# Single replacements in a minibinder against a response regulator receiver

The target is a response regulator receiver from Methanosarcinaceae.

Target sequence: MPEILIVEDNLLNLVIEADLLKSCGYDPKKAKNGFEALEVLSKVKVDLVLMDMELPKMHGLELLQRIKCNPETQGIRVVAVTGHCDPESEQEFLKAGCHAVLSKPINFDLFGAQVKEFLTATNSPG

Starting binder sequence: HLSPQLRRTRARVQKLDGRRAQSLWGDLLEMYEENAGSDQDEDYRIALEMVREQIAEAKREGNN

The predicted pose of the binder on its target:
Amino acid sequence: MPEILIVEDNLLNLVIEADLLKSCGYDPKKAKNGFEALEVLSKVKVDLVLMDMELPKMHGLELLQRIKCNPETQGIRVVAVTGHCDPESEQEFLKAGCHAVLSKPINFDLFGAQVKEFLTATNSPG
Amino acid sequence: HLSPQLRRTRARVQKLDGRRAQSLWGDLLEMYEENAGSDQDEDYRIALEMVREQIAEAKREGNN
């Protein structure tokens, strides 16, 4: 079973997103901030990170950099989740190493299929 | 008045059968206990109530 980590500071969003993925057969890990996310990544081999880019304390780009600069985690697919999905911001996230960018609010009807695509894609992010 | 987040949450919760609603209740309560202590976010309290009502509705209809 693929290991998914959701990083989201809004705790209701975090629980609802995890519940959606549970209904699709996953059992995601949850982190409420970047430091908690790094702790999970140090203990669990994760296949996909769904990262809210608007985190308090540690900005999402900083968390992304920490993941991509560590040889133990640099291969993990990171999907940026953001309410600011203008083309310039999307390019910035992709250039920084995100596999894809997902706009907020999450579409509850599409989320499971989107995550499945992120897990099974064989291409560079587009 | 419900925030856009809470309106989306309500729509999700209303689609759940009793078993799924009970699972969500457990996850919400666990997250709340781990992070909130004695203080509750208003949104969290409202979401817990939504799920509690859905569980009760499922029991009245014989669904679990």

Every structure and outcome described here is a computational prediction, and none has been measured.

## N35E

Binder residue N35, on helix 2, rests against target L11 and K32. Replacing it with glutamate gives a mutant that ranks far lower than the starting design, which remains the parent sequence. E35 still touches L11 and forms a salt bridge with K32. Elsewhere, binder R20 pairs with target D19, and binder Q5 loses contact with target L12. These changes do not explain so large a drop, but they show that added salt bridges need not improve a design.

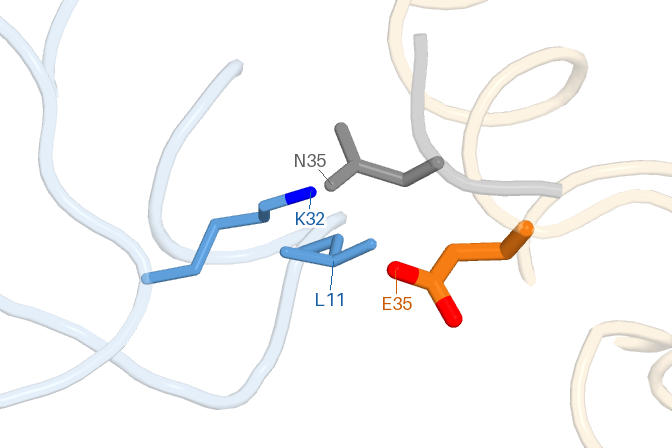
N35E beside target L11 and K32, with the old side chain in gray, the new one in orange and target residues in blue. The close-ups each come from a single predicted structure, whose polar contacts are dashed; a bond that most other predictions lack is treated as absent in the text.

## R12Y

On binder helix 1, R12 forms a salt bridge with target D19 and lies against target L20 and F108. The R12Y mutant outperforms the parent sequence in silico and takes its place. Y12 contacts target I16, D19, L20 and F108, with hydrogen bonds to D19 and the L20 backbone. Binder R20 now pairs with D19 and hydrogen-bonds to target S23, and binder Q40 reaches target L11, although binder T9 loses I16. The aromatic ring probably covers this largely nonpolar patch better than arginine, while its hydroxyl preserves polar contact.

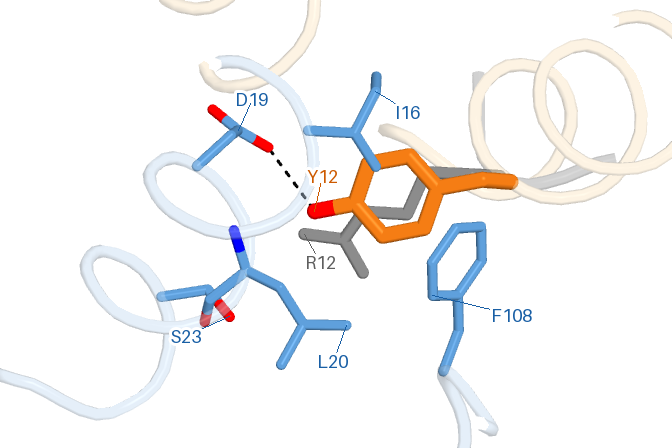
R12Y among target I16, D19, L20, S23 and F108.

## L24E

L24, on binder helix 2, lies against target I16 and D19. With glutamate in its place, the design underperforms the parent sequence in silico by a wide margin. E24 finds no stable partner on the target, and both the salt bridge from binder D27 to target K22 and the hydrogen bond from binder R20 to target S23 disappear. A carboxylate here is probably repelled by D19 and costly to bury against I16.

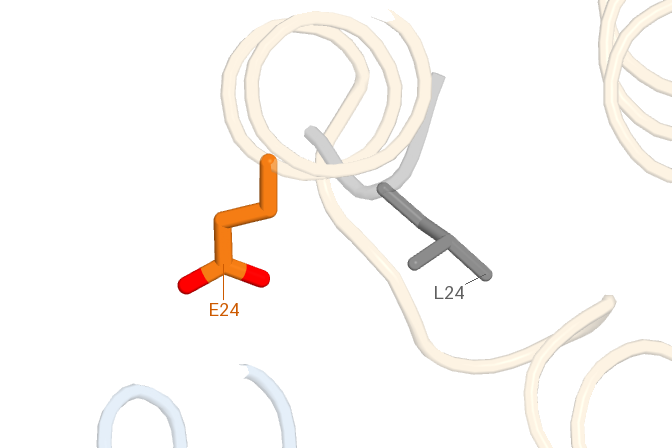
L24E, with the parent binder superimposed on the mutant's pose and no target residue drawn.

## L28N

This replacement puts asparagine at binder L28, a helix 2 residue in contact with target V15. The mutant ranks far below the parent sequence. Its placement on the target cannot be predicted with confidence, so no new contacts can be assigned. Asparagine is close to leucine in size, which suggests that the difficulty lies in setting a polar amide against a nonpolar surface.

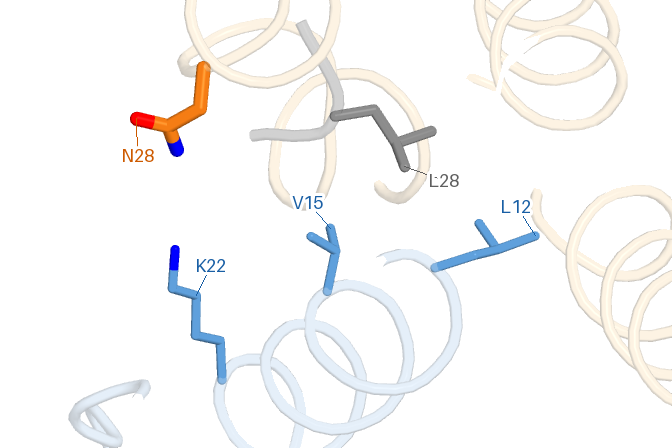
L28N, superimposed on the parent's pose, with target L12, V15 and K22.

## R8F

Binder R8, on helix 1, lies along a target loop, touching P105 and F108 and hydrogen-bonding to the I106 backbone. Phenylalanine at this position leaves the ranking essentially unchanged and is not carried forward. F8 gives up the hydrogen bond but contacts target I16, P105, I106 and F108, and binder Q5 loses its hydrogen bond to target N10. The added nonpolar contact may roughly offset the polar losses.

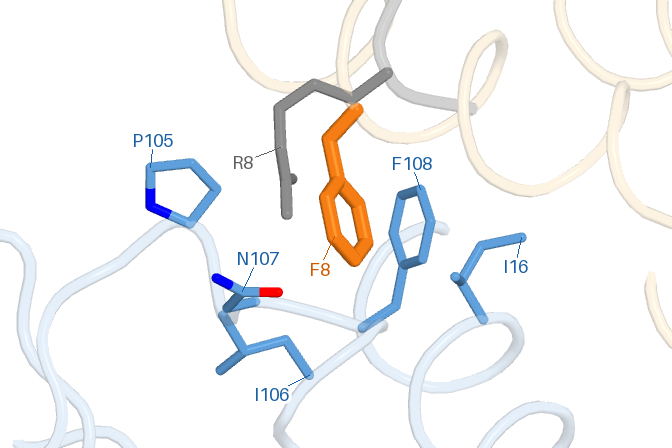
R8F with target I16, P105, I106, N107 and F108.

## R20A

In the parent sequence, R20 on helix 2 forms a salt bridge with target D19 and a hydrogen bond with target S23. Trimming it to alanine yields a comparable rank, and R20 is retained. A20 makes no persistent target contact, while binder T9 regains target I16. The arginine's interactions seem to add little net benefit, perhaps because water competes for the same polar groups.

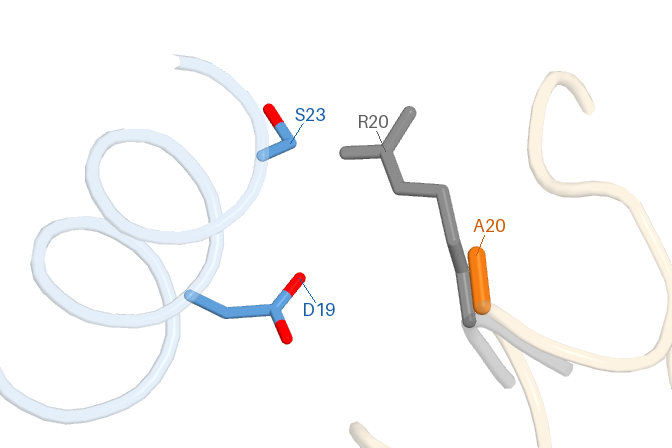
R20A near target D19 and S23.

## T9I

Binder T9, on helix 1, touches target L12 in the parent sequence. Its replacement with isoleucine ranks higher, and this mutant becomes the parent sequence. I9 spans target L12 and I16, although the hydrogen bonds from binder R20 to target S23 and from binder Y44 to the target L11 backbone are lost. Isoleucine keeps threonine's branched shape but exchanges the hydroxyl for hydrocarbon, a likely better match for these aliphatic neighbors.

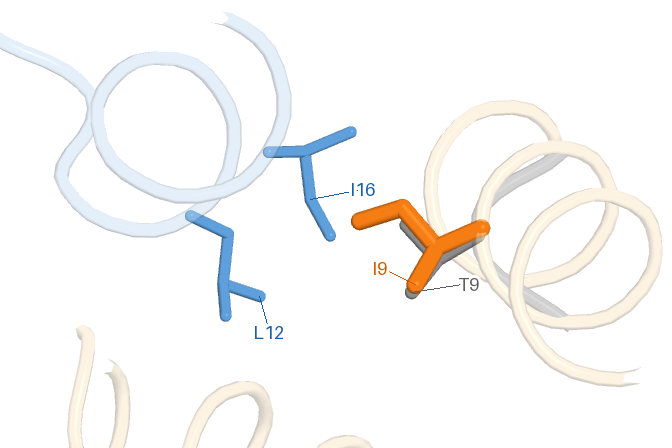
T9I with target L12 and I16.

## Y44M

From binder helix 3, Y44 contacts target L11 and L12. The Y44M mutant outperforms the parent sequence in silico, so methionine is carried forward alongside Y12 and I9. M44 touches the same leucines, and contacts return between binder Q5 and target L12 and between binder M31 and target L14. A slimmer, flexible nonpolar side chain may fit the leucines more easily and let nearby residues settle against the target.

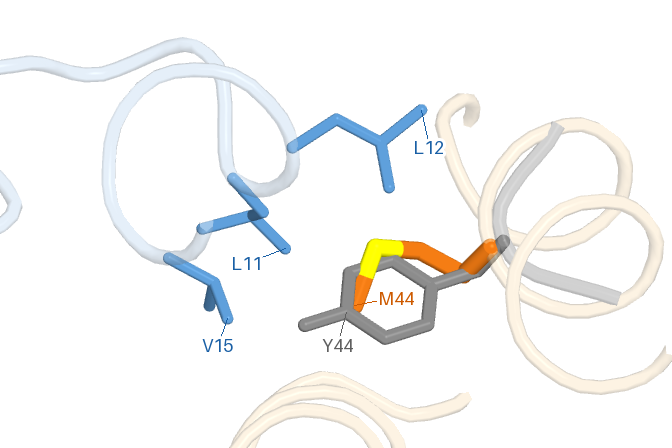
Y44M beside target L11, L12 and V15.

## D43E

D43, on binder helix 3, only grazes target L12. When it is lengthened to glutamate, the design ranks level with the parent sequence, which is kept. E43 reaches far enough to hydrogen-bond to target N10, and binder Q40 also meets N10, while binder Q5 slips off L12. A hydrogen bond at the margin of the interface is apparently worth little here.

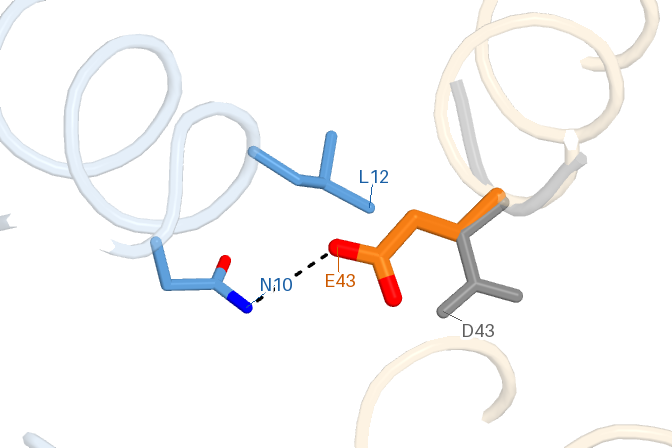
D43E with target N10 and L12.

## M31I

Binder M31 extends from helix 2 to target L11, L14, V15 and K30. An isoleucine here makes no appreciable difference in silico, and methionine stays. I31 keeps L11 and V15 but no longer reaches L14 or K30, suggesting that the additional reach of methionine is dispensable.

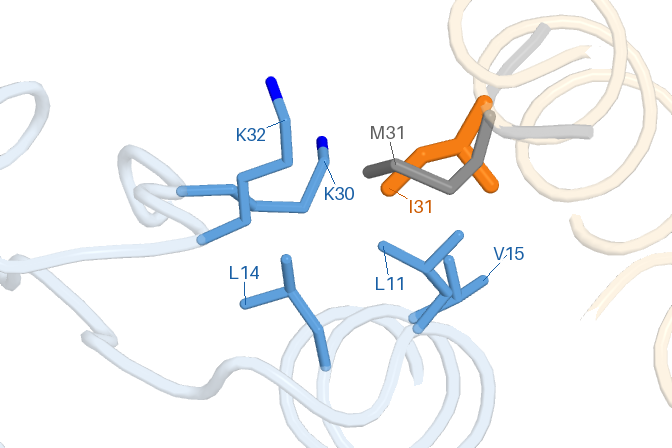
M31I among target L11, L14, V15, K30 and K32.

## L28V

Valine replaces binder L28, the helix 2 residue resting on target V15. The mutant ranks about the same as the parent sequence and is not adopted. V28 maintains the V15 contact, though binder Q5 loses target L12. Taken with L28N, this suggests that nonpolar character matters more at this position than exact side-chain length.

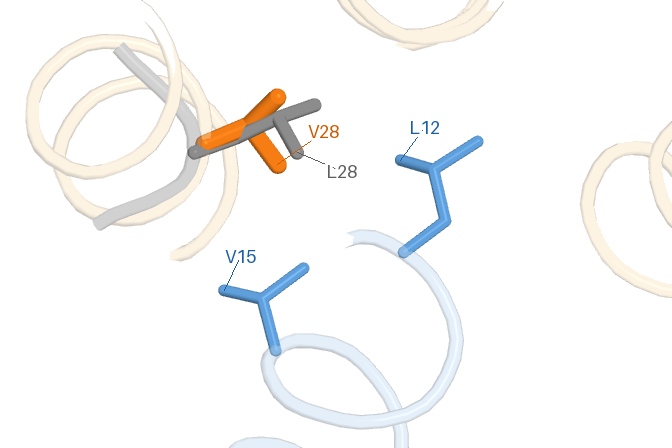
L28V with target L12 and V15.

## A47I

A47, on binder helix 3, sits against target L12. Enlarging it to isoleucine neither raises nor lowers the rank noticeably, so the parent sequence stands. I47 contacts the same leucine, which binder Q5 ceases to touch. There seems to be room for a larger side chain, but the extra bulk finds no new partner.

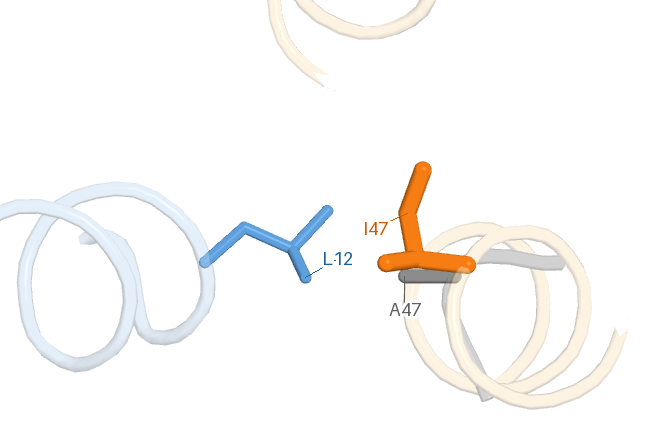
A47I beside target L12.

## D27W

Binder D27, on helix 2, forms a salt bridge with target K22 while lying near the like charge of target D19. The D27W mutant underperforms the parent sequence in silico and is set aside. W27 leans on target V15 and K30, the salt bridge is gone, and binder M31 loses target L14. The ring's new contacts probably fail to repay the lost charge pair, and its bulk may disturb M31.

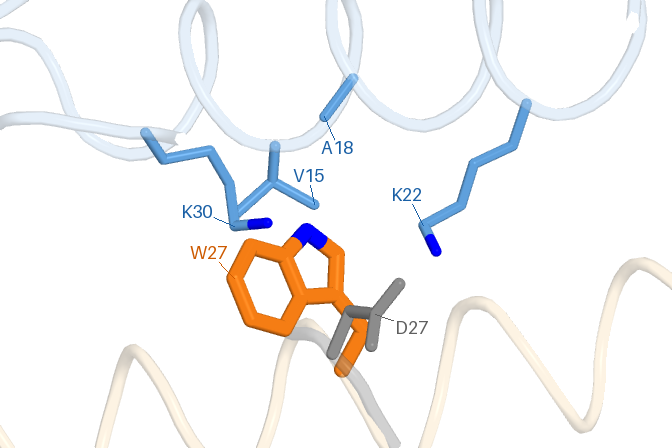
D27W with target V15, A18, K22 and K30.

## M31E

This replacement introduces glutamate at binder M31, which touches target L11, L14, V15 and K30. The resulting design is on a par with the parent sequence in silico and does not displace it. E31 keeps V15 and forms a salt bridge with K30, while binder A47 loses target L12. Pairing with the lysine plausibly compensates for the reduced nonpolar contact, unlike at binder position 24, where glutamate is introduced next to an acidic target residue.

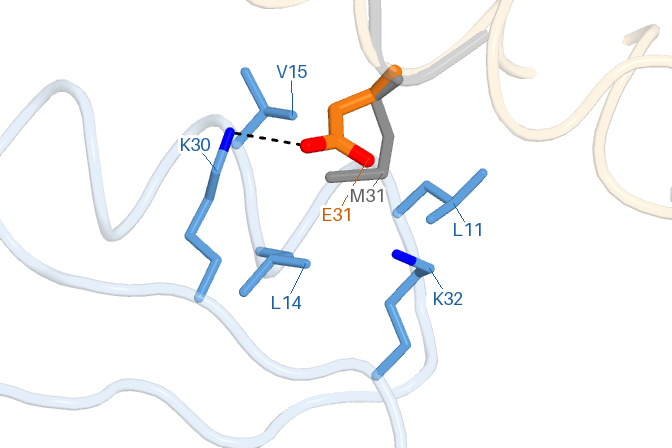
M31E among target L11, L14, V15, K30 and K32.

## M44K

Binder M44 lies against target L11 and L12. With lysine at this position, the mutant ranks far lower, and the parent sequence is unchanged. K44 has no lasting contact with the target, and the interface rearranges: binder L6 and L28 meet target L12, binder Y32 meets target L11, and binder D27 loses its salt bridge with target K22. Lysine and methionine are both long and flexible, so the likely cause is a charge that the leucines cannot accommodate.

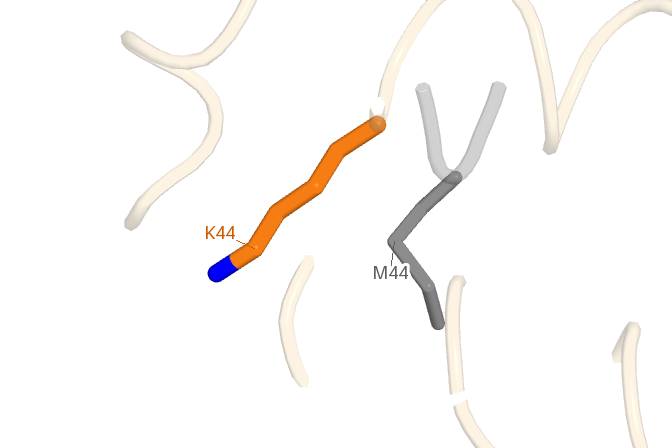
M44K, with the parent binder superimposed on the mutant's pose and no target residue drawn.

## R8H

Histidine replaces binder R8, which contacts target P105 and F108 and hydrogen-bonds to the target I106 backbone. The rank barely moves, and arginine is kept. H8 reproduces all of these interactions, and binder K15 gains a salt bridge with target D109. Since arginine, phenylalanine and histidine fare alike, this loop appears to accept varied side chains with a flat face, without requiring a positive charge.

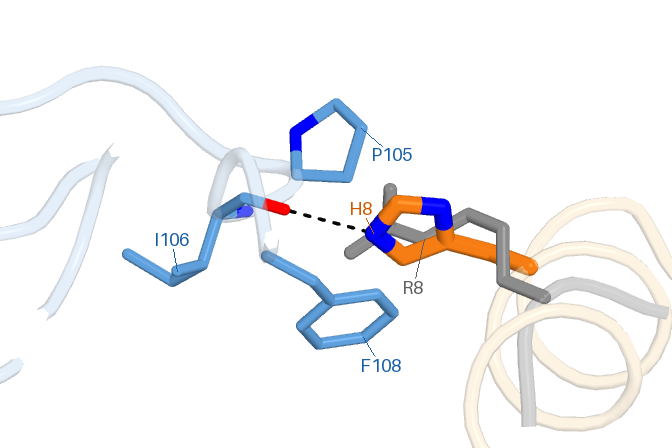
R8H with target P105, I106 and F108.

## D43N

Binder D43, in glancing contact with target L12, is changed to its neutral counterpart, asparagine. Mutant and parent sequence rank similarly, and the parent is retained. N43 is just as marginal to the interface, and no other contacts change. The negative charge at this position therefore seems unimportant.

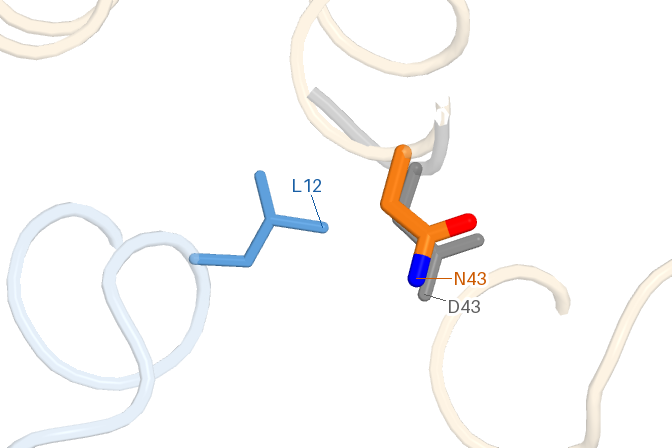
D43N near target L12.

## Q5N

On binder helix 1, Q5 hydrogen-bonds to target N10 and N13 and touches target L12. Shortening it to asparagine gives much the same result in silico, so glutamine remains. N5 holds only the bond to N13. Binder Y12 and M31 lose their packing against target D19 and L14, respectively, while binder K15 pairs with target D109. The lost contacts may be minor, or the new salt bridge may balance them.

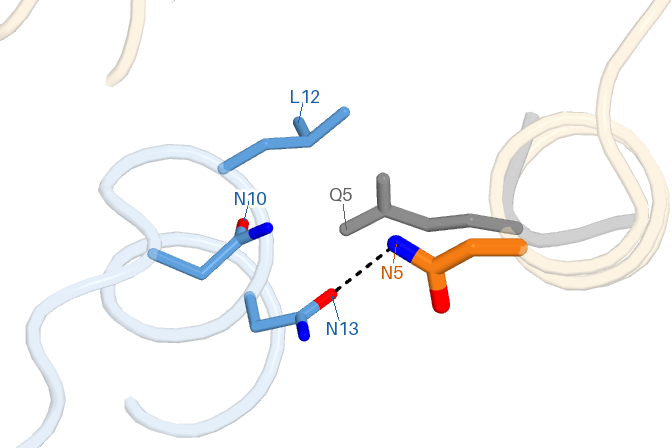
Q5N with target N10, L12 and N13.

## I9V

Binder I9 bridges target L12 and I16. The I9V mutant ranks alongside the parent sequence and is not carried forward. V9 reaches the same residues despite being one carbon smaller. Because valine has nearly the shape of threonine, the earlier gain from T9I probably owes more to removing the hydroxyl than to adding size.

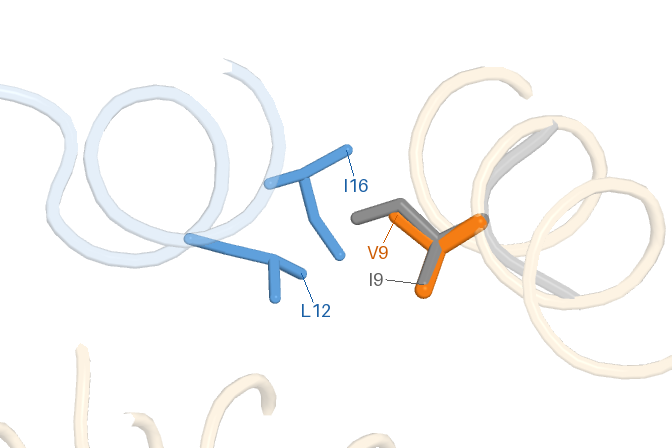
I9V with target L12 and I16.

## R12Y, T9I and Y44M together

The best design in the series carries R12Y, T9I and Y44M. It ranks far higher than the starting design, and its interface is predicted with confidence.

Final binder sequence: HLSPQLRRIRAYVQKLDGRRAQSLWGDLLEMYEENAGSDQDEDMRIALEMVREQIAEAKREGNN

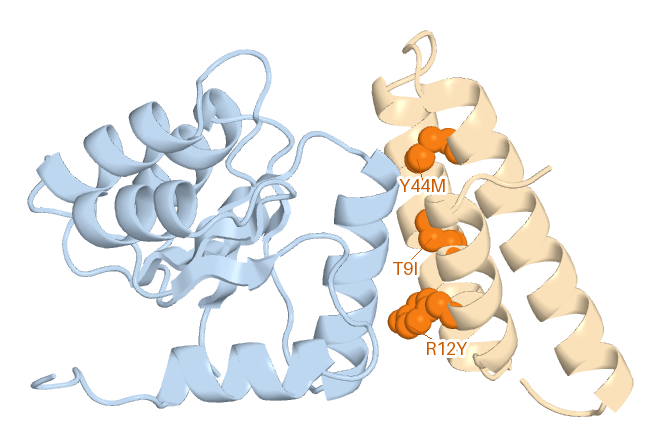
The whole final complex, with the target in pale blue, the binder in pale orange and the side chains of binder I9, Y12 and M44 as orange spheres.

The predictions favor a binder that covers the nonpolar helical surface formed by target L11, L12, V15, I16 and L20, together with the nearby loop residue F108. Binder positions 9, 12, 24, 28 and 44 appear to carry this interface. The favored side chains are isoleucine or valine at 9, leucine at 24, leucine or valine at 28, and methionine at 44. At 12, the preference is for tyrosine, which combines a broad nonpolar face with hydrogen bonding to target D19.

Around this core, the predictions favor keeping binder D27 opposite target K22, and binder N35 against target L11 and K32. Binder positions 5, 8, 20, 31, 43 and 47 tolerate the replacements tested without gaining from them.

The changes to avoid, according to the predictions, are charged or small polar side chains in the nonpolar core, as in L24E, L28N and M44K, along with glutamate at binder position 35 and, less severely, tryptophan at 27. An extra salt bridge or hydrogen bond at the periphery is not by itself expected to strengthen binding.